# Mutations at the interface of a nanobody and a bacterial diphosphokinase

Target sequence: MRYAISLGSNDKSGEYLKKAIDALKKSGEIEKVSPVYETEPFETPCTENFLNACIILKTGMRPAELLDFTQGIERSLGRTSKGDKACRTIDIDILLAMDTIFYSRNLRIPHPELHRRGFFLVPLSDIAGGWIDPLTGKRIKELVEDLGNTGGIWKTGISLE

Starting nanobody: DVQLVESGGGSVQAGGSLRLSCAASGKTSSVKMMGWFRQAPGKEREGVAAGMTTDSYRYYADSVKGRFTVSLDNAENTVYLQMNSLKPEDTALYYCAAFAFDSDGTALTRTGVYWGQGTQVTVSS

The target is a bacterial 2-amino-4-hydroxy-6-hydroxymethyldihydropteridine diphosphokinase. The site includes a strand bearing target Ile101, Phe102 and Tyr103, and a loop bearing Leu135 and Thr136. In the starting design, CDR3 lies along the strand, CDR2 meets target Tyr103, and the framework reaches the loop and forms salt bridges with target Arg116 and Lys138.

All structures and binding outcomes here are computed predictions, not measurements. Residues are numbered sequentially along each chain, without an antibody numbering scheme. Every mutation is in the nanobody, and each mutant is compared with its parent, the best design up to that point.

## D55E, Y57L and T106S

In CDR2, Asp55 hydrogen-bonds to target Tyr103, and Tyr57 rests against target Tyr103 and Arg108. Thr106 in CDR3 contacts target Phe102 and bonds to the Tyr103 backbone. The mutant ranks far lower and has no reliable pose. All three mutations alter partners of target Tyr103, so disruption there is plausible, though their effects cannot be separated.

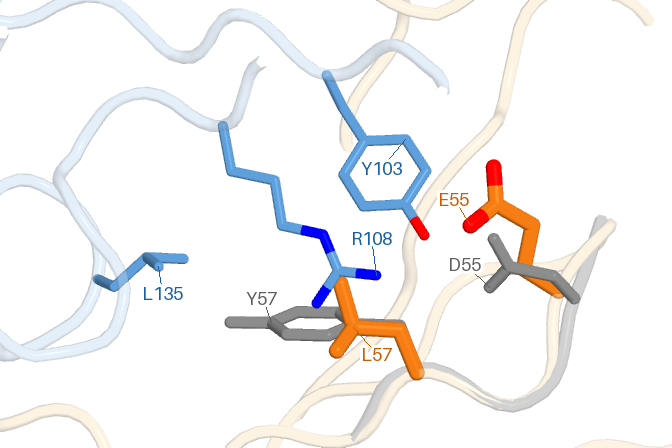
Y57L and D55E, overlaid on the parent's pose near target Tyr103, Arg108 and Leu135, with old side chains gray, new ones orange and target residues blue. Dashes in these pictures mark polar contacts in a single prediction; the text counts only contacts that most of the models share.

## A107V

Ala107 in CDR3 only grazes target Ile101 and Phe102. Valine is expected to enhance affinity, and the mutant becomes the parent. Val107 forms a backbone hydrogen bond with target Ile101, while nanobody Gly105 and Thr109 gain backbone bonds to target Tyr103 and Asp99, respectively. Nanobody Thr106 loses its main contacts, and Asp55 its packing with target Tyr103. Valine favors extended backbones, which may help CDR3 pair with the target strand in this shifted register.

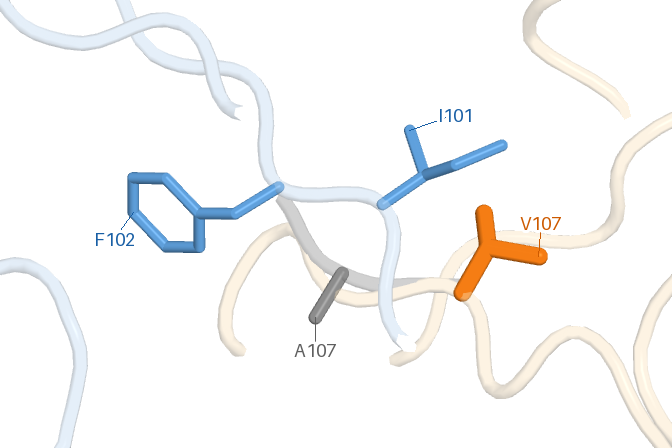
A107V beside target Ile101 and Phe102.

## M52I, G105Y and V107W

Met52 in CDR2 contacts target Tyr103, while Gly105 and Val107 bond to the backbone of the target strand. The modelled interface deteriorates sharply, leaving no dependable placement. Two large aromatic side chains may crowd the paired backbones, although M52I could also contribute.

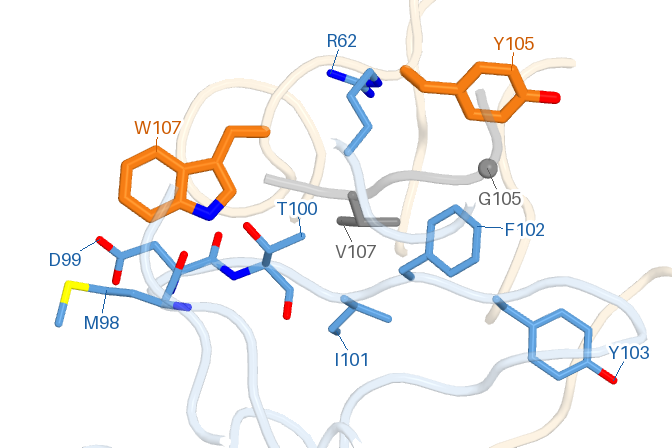
V107W and G105Y, overlaid on the parent's pose near target Arg62 and Met98 through Tyr103.

## M52I, T106V and T111S

Met52 lies against target Tyr103. Thr106 brushes target Arg62 and Thr100 through Phe102, and Thr111 has no stable partner. This combination is expected to reduce affinity greatly. Ile52 still meets target Tyr103 and Val106 contacts target Pro63, Thr100 and Phe102, but nanobody Thr109 loses its packing with target Thr100 and Ile101. The new nonpolar contact may come at the expense of the fit further along CDR3.

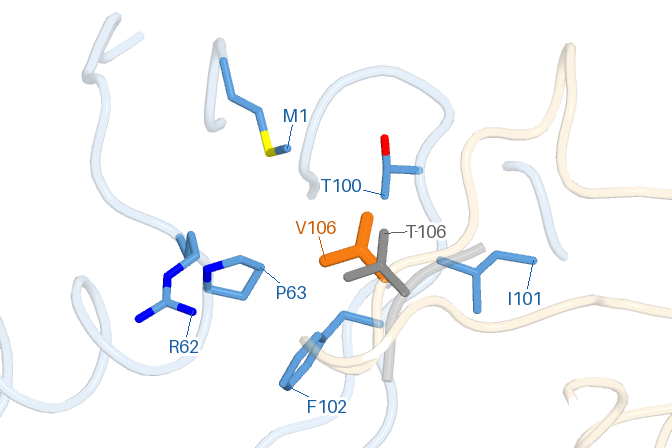
T106V among target Arg62, Pro63, Thr100 and Phe102.

## V107P and L108D

Val107 bonds to the backbone of target Ile101, and Leu108 lightly touches target Asp99 and Thr100. The mutant ranks far below the parent, and its position is uncertain. Proline lacks an amide hydrogen and suits strand pairing poorly, while Asp108 may be repelled by target Asp99.

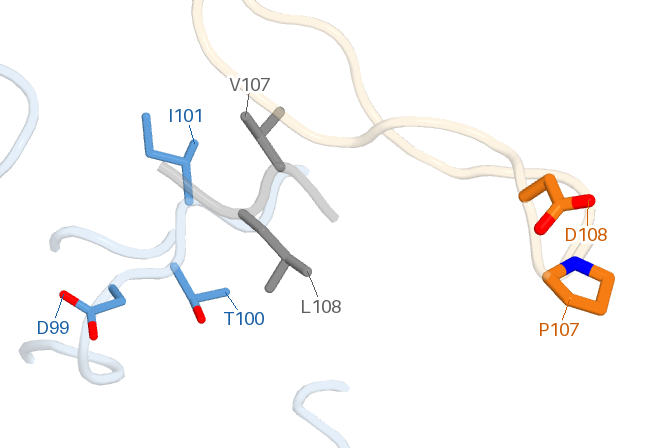
V107P and L108D, overlaid on the parent's pose beside target Asp99, Thr100 and Ile101.

## D104E, L108H and R110E

In CDR3, Asp104 and Arg110 form salt bridges with target Arg62 and Asp99, respectively, and Leu108 is peripheral. The modelled interface improves, and all three mutations carry forward. Glu104 keeps the bridge to target Arg62, His108 grazes target Asp99, and nanobody Asp55 regains its packing with target Tyr103. Glu110, however, places a negative charge against target Asp99. The longer reach of Glu104 may help, but the contacts do not clearly explain the gain.

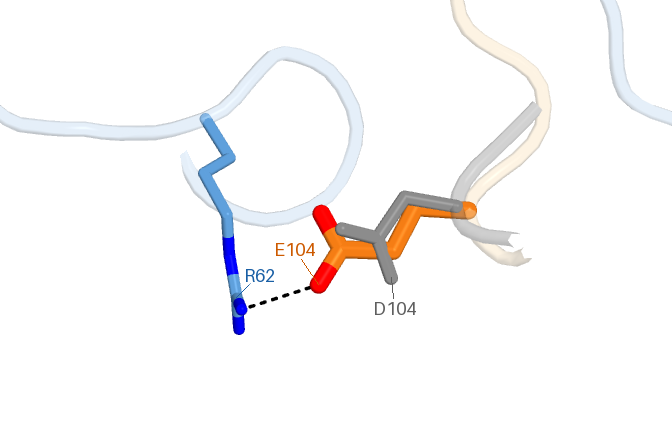
D104E beside target Arg62.

## Y57S and F99R

Tyr57 covers target Tyr103 and Arg108, and Phe99 in CDR3 contacts target Ile101. Predicted affinity falls steeply, with no well-defined complex. Serine removes a broad aromatic surface and arginine brings charge to a hydrophobic patch, so either could be responsible.

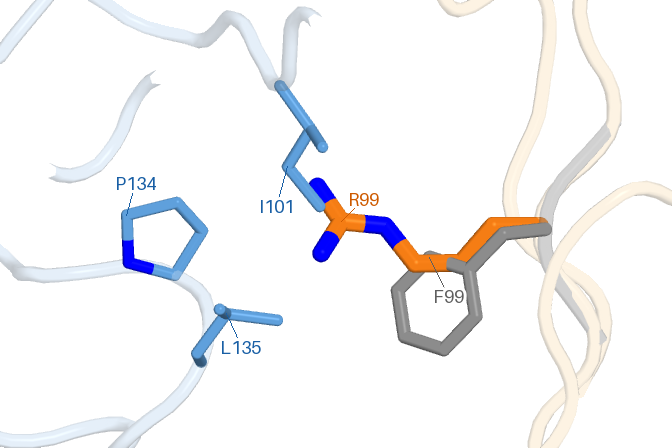
F99R, overlaid on the parent's pose near target Ile101, Pro134 and Leu135.

## D55W

Asp55 both touches and hydrogen-bonds to target Tyr103. With tryptophan, the design ranks lower. Trp55 spreads across target Tyr103, Ser104 and Arg105, and nanobody Met33 gains contact with target Ile101 and Tyr103, but the hydrogen bond is gone. The added surface apparently does not compensate for that polar interaction.

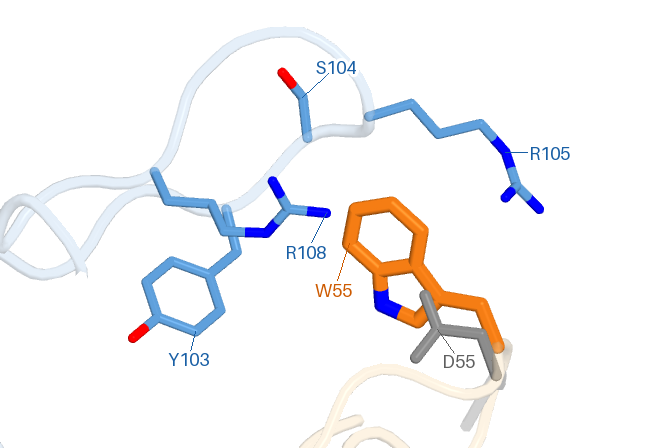
D55W near target Tyr103, Ser104, Arg105 and Arg108.

## Y59E and E110R

Tyr59 in CDR2 rests against target Leu135, and Glu110 sits near the like charge of target Asp99. This pair is expected to enhance affinity and gives the new parent. Arg110 restores the salt bridge with target Asp99. Glu59 makes only light contact with target Pro112, His115 and Arg116, and nanobody Glu46 loses its packing with target Lys138. Better charge matching at both mutated positions is a reasonable explanation, though neither is tested alone.

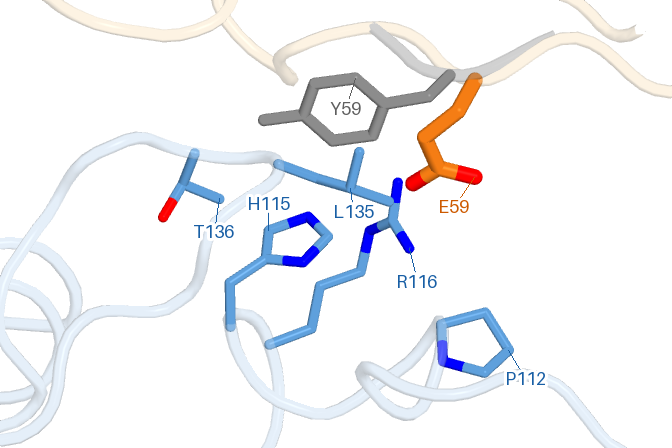
Y59E near target Pro112, His115, Arg116, Leu135 and Thr136.

## F101W and E104S

In the parent's CDR3, Phe101 contacts target Tyr103 and Glu104 pairs with target Arg62. The mutant ranks much lower and cannot be placed with confidence. Serine cannot form the salt bridge, and tryptophan may be too large for the space beside target Tyr103.

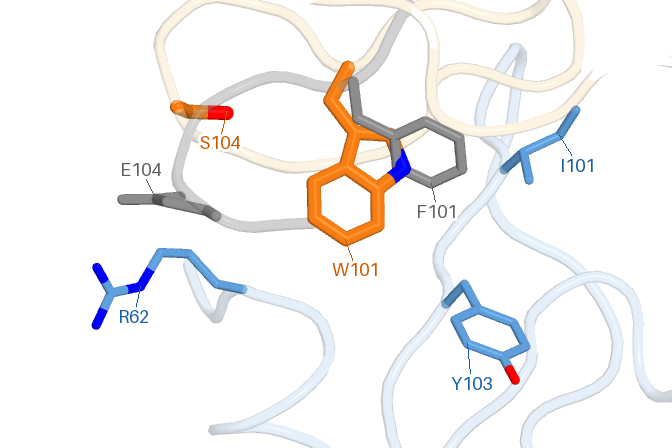
E104S and F101W, overlaid on the parent's pose near target Arg62, Ile101 and Tyr103.

## E104D, G105Q and V107I

Glu104 pairs with target Arg62, Gly105 bonds to the backbone of target Tyr103, and Val107 both bonds to and rests against target Ile101. The modelled interface deteriorates severely, and the pose becomes unreliable. Aspartate formed the salt bridge in an earlier parent, so added bulk at positions 105 and 107 is perhaps the likelier cause.

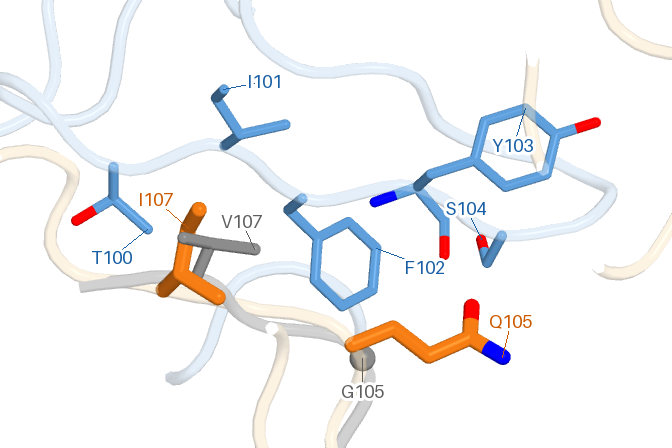
V107I and G105Q along target Thr100 through Ser104.

## Y57H and G105V

Tyr57 contacts target Tyr103 and Arg108, and Gly105 pairs with the Tyr103 backbone. The mutations are expected to reduce affinity substantially, and no convincing pose emerges. Histidine offers a smaller ring, while valine may obstruct a close approach that glycine permits.

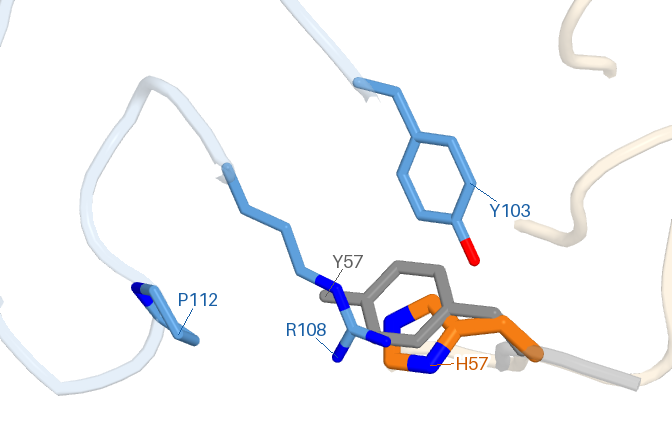
Y57H, overlaid on the parent's pose near target Tyr103, Arg108 and Pro112.

## F101I

Nanobody Phe101 lies against target Tyr103. This single mutation ranks far lower and leaves the binding mode unresolved. Hydrophobicity alone therefore seems insufficient. Given the earlier mutant containing tryptophan, the position may need the size and flat shape of a phenyl ring.

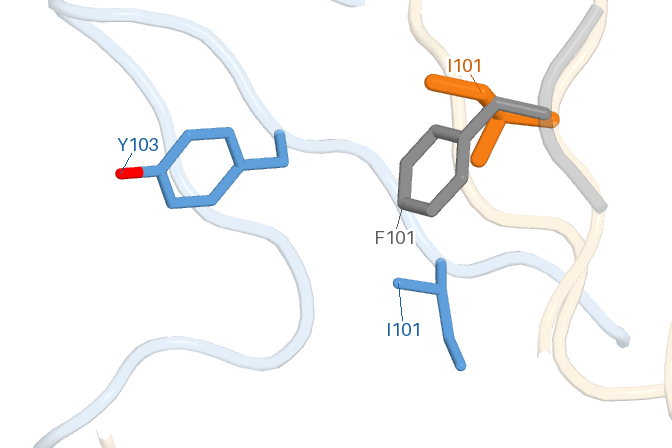
F101I, overlaid on the parent's pose beside target Ile101 and Tyr103.

## G105D, V107A and H108K

Gly105 and Val107 pair with target Tyr103 and Ile101, respectively, while His108 just reaches target Asp99. The modelled interface deteriorates markedly, with no trustworthy arrangement. Alanine undoes the earlier gain from valine, and aspartate may crowd position 105. Any attraction between Lys108 and target Asp99 appears insufficient to compensate.

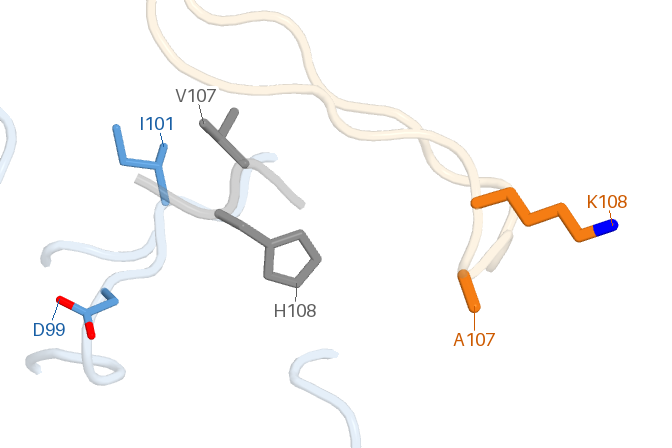
V107A and H108K, overlaid on the parent's pose beside target Asp99 and Ile101.

## V107I

Val107 meets target Ile101 through a backbone hydrogen bond and close packing. Isoleucine alone is expected to reduce affinity greatly. Ile107 retains both interactions, so the contacts do not explain the loss. Since alanine also ranks below valine, the position may have a narrow tolerance for size.

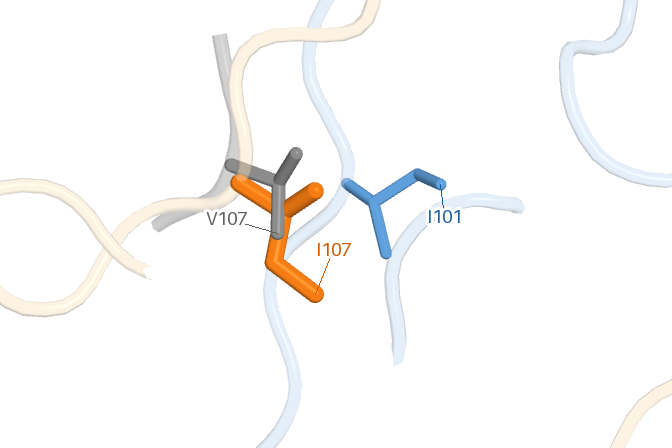
V107I beside target Ile101.

## The final design

The best design is the parent produced by Y59E and E110R. It differs from the start by Y59E, D104E, A107V and L108H, ranks far above it, and has a confidently predicted interface.

Final nanobody: DVQLVESGGGSVQAGGSLRLSCAASGKTSSVKMMGWFRQAPGKEREGVAAGMTTDSYREYADSVKGRFTVSLDNAENTVYLQMNSLKPEDTALYYCAAFAFDSEGTVHTRTGVYWGQGTQVTVSS

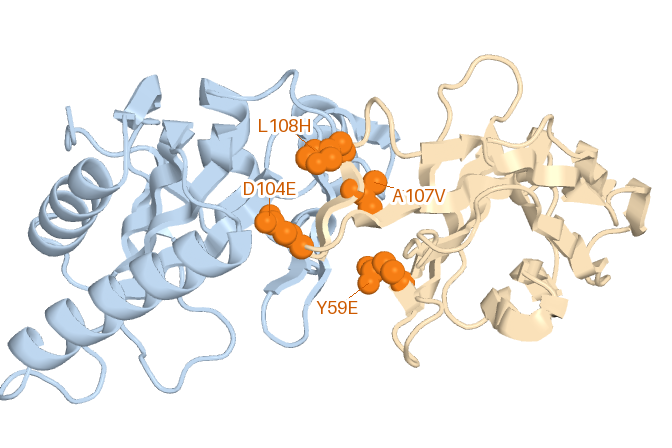
The final complex, with the target pale blue, the nanobody pale orange and side chains that differ from the start as orange spheres.

## What the target wants from a binder

The predictions favor a CDR3 that pairs with the target backbone, using Gly105, Val107 and Thr109 opposite target Tyr103, Ile101 and Asp99. Valine is the best residue tried at position 107. Every mutant replacing Gly105 ranks far lower, although each also carries other mutations.

Around target Tyr103, the favored nanobody residues are Phe101, Met52, Tyr57 and the hydrogen-bonding Asp55, with single mutations supporting only Phe101 and Asp55 directly. Nanobody Phe99 and Phe37 supply aromatic cover for the hydrophobic patch at target Ile101 and Leu135. Opposite charges complete the interface: nanobody Glu104, Arg110, Asp62 and Glu46 pair with target Arg62, Asp99, Arg116 and Lys138, respectively.

The predictions argue against extra bulk or proline in the paired stretch of CDR3, replacing the aromatic residues at positions 57, 99 and 101, and trading the hydrogen bond at position 55 for a larger contact surface.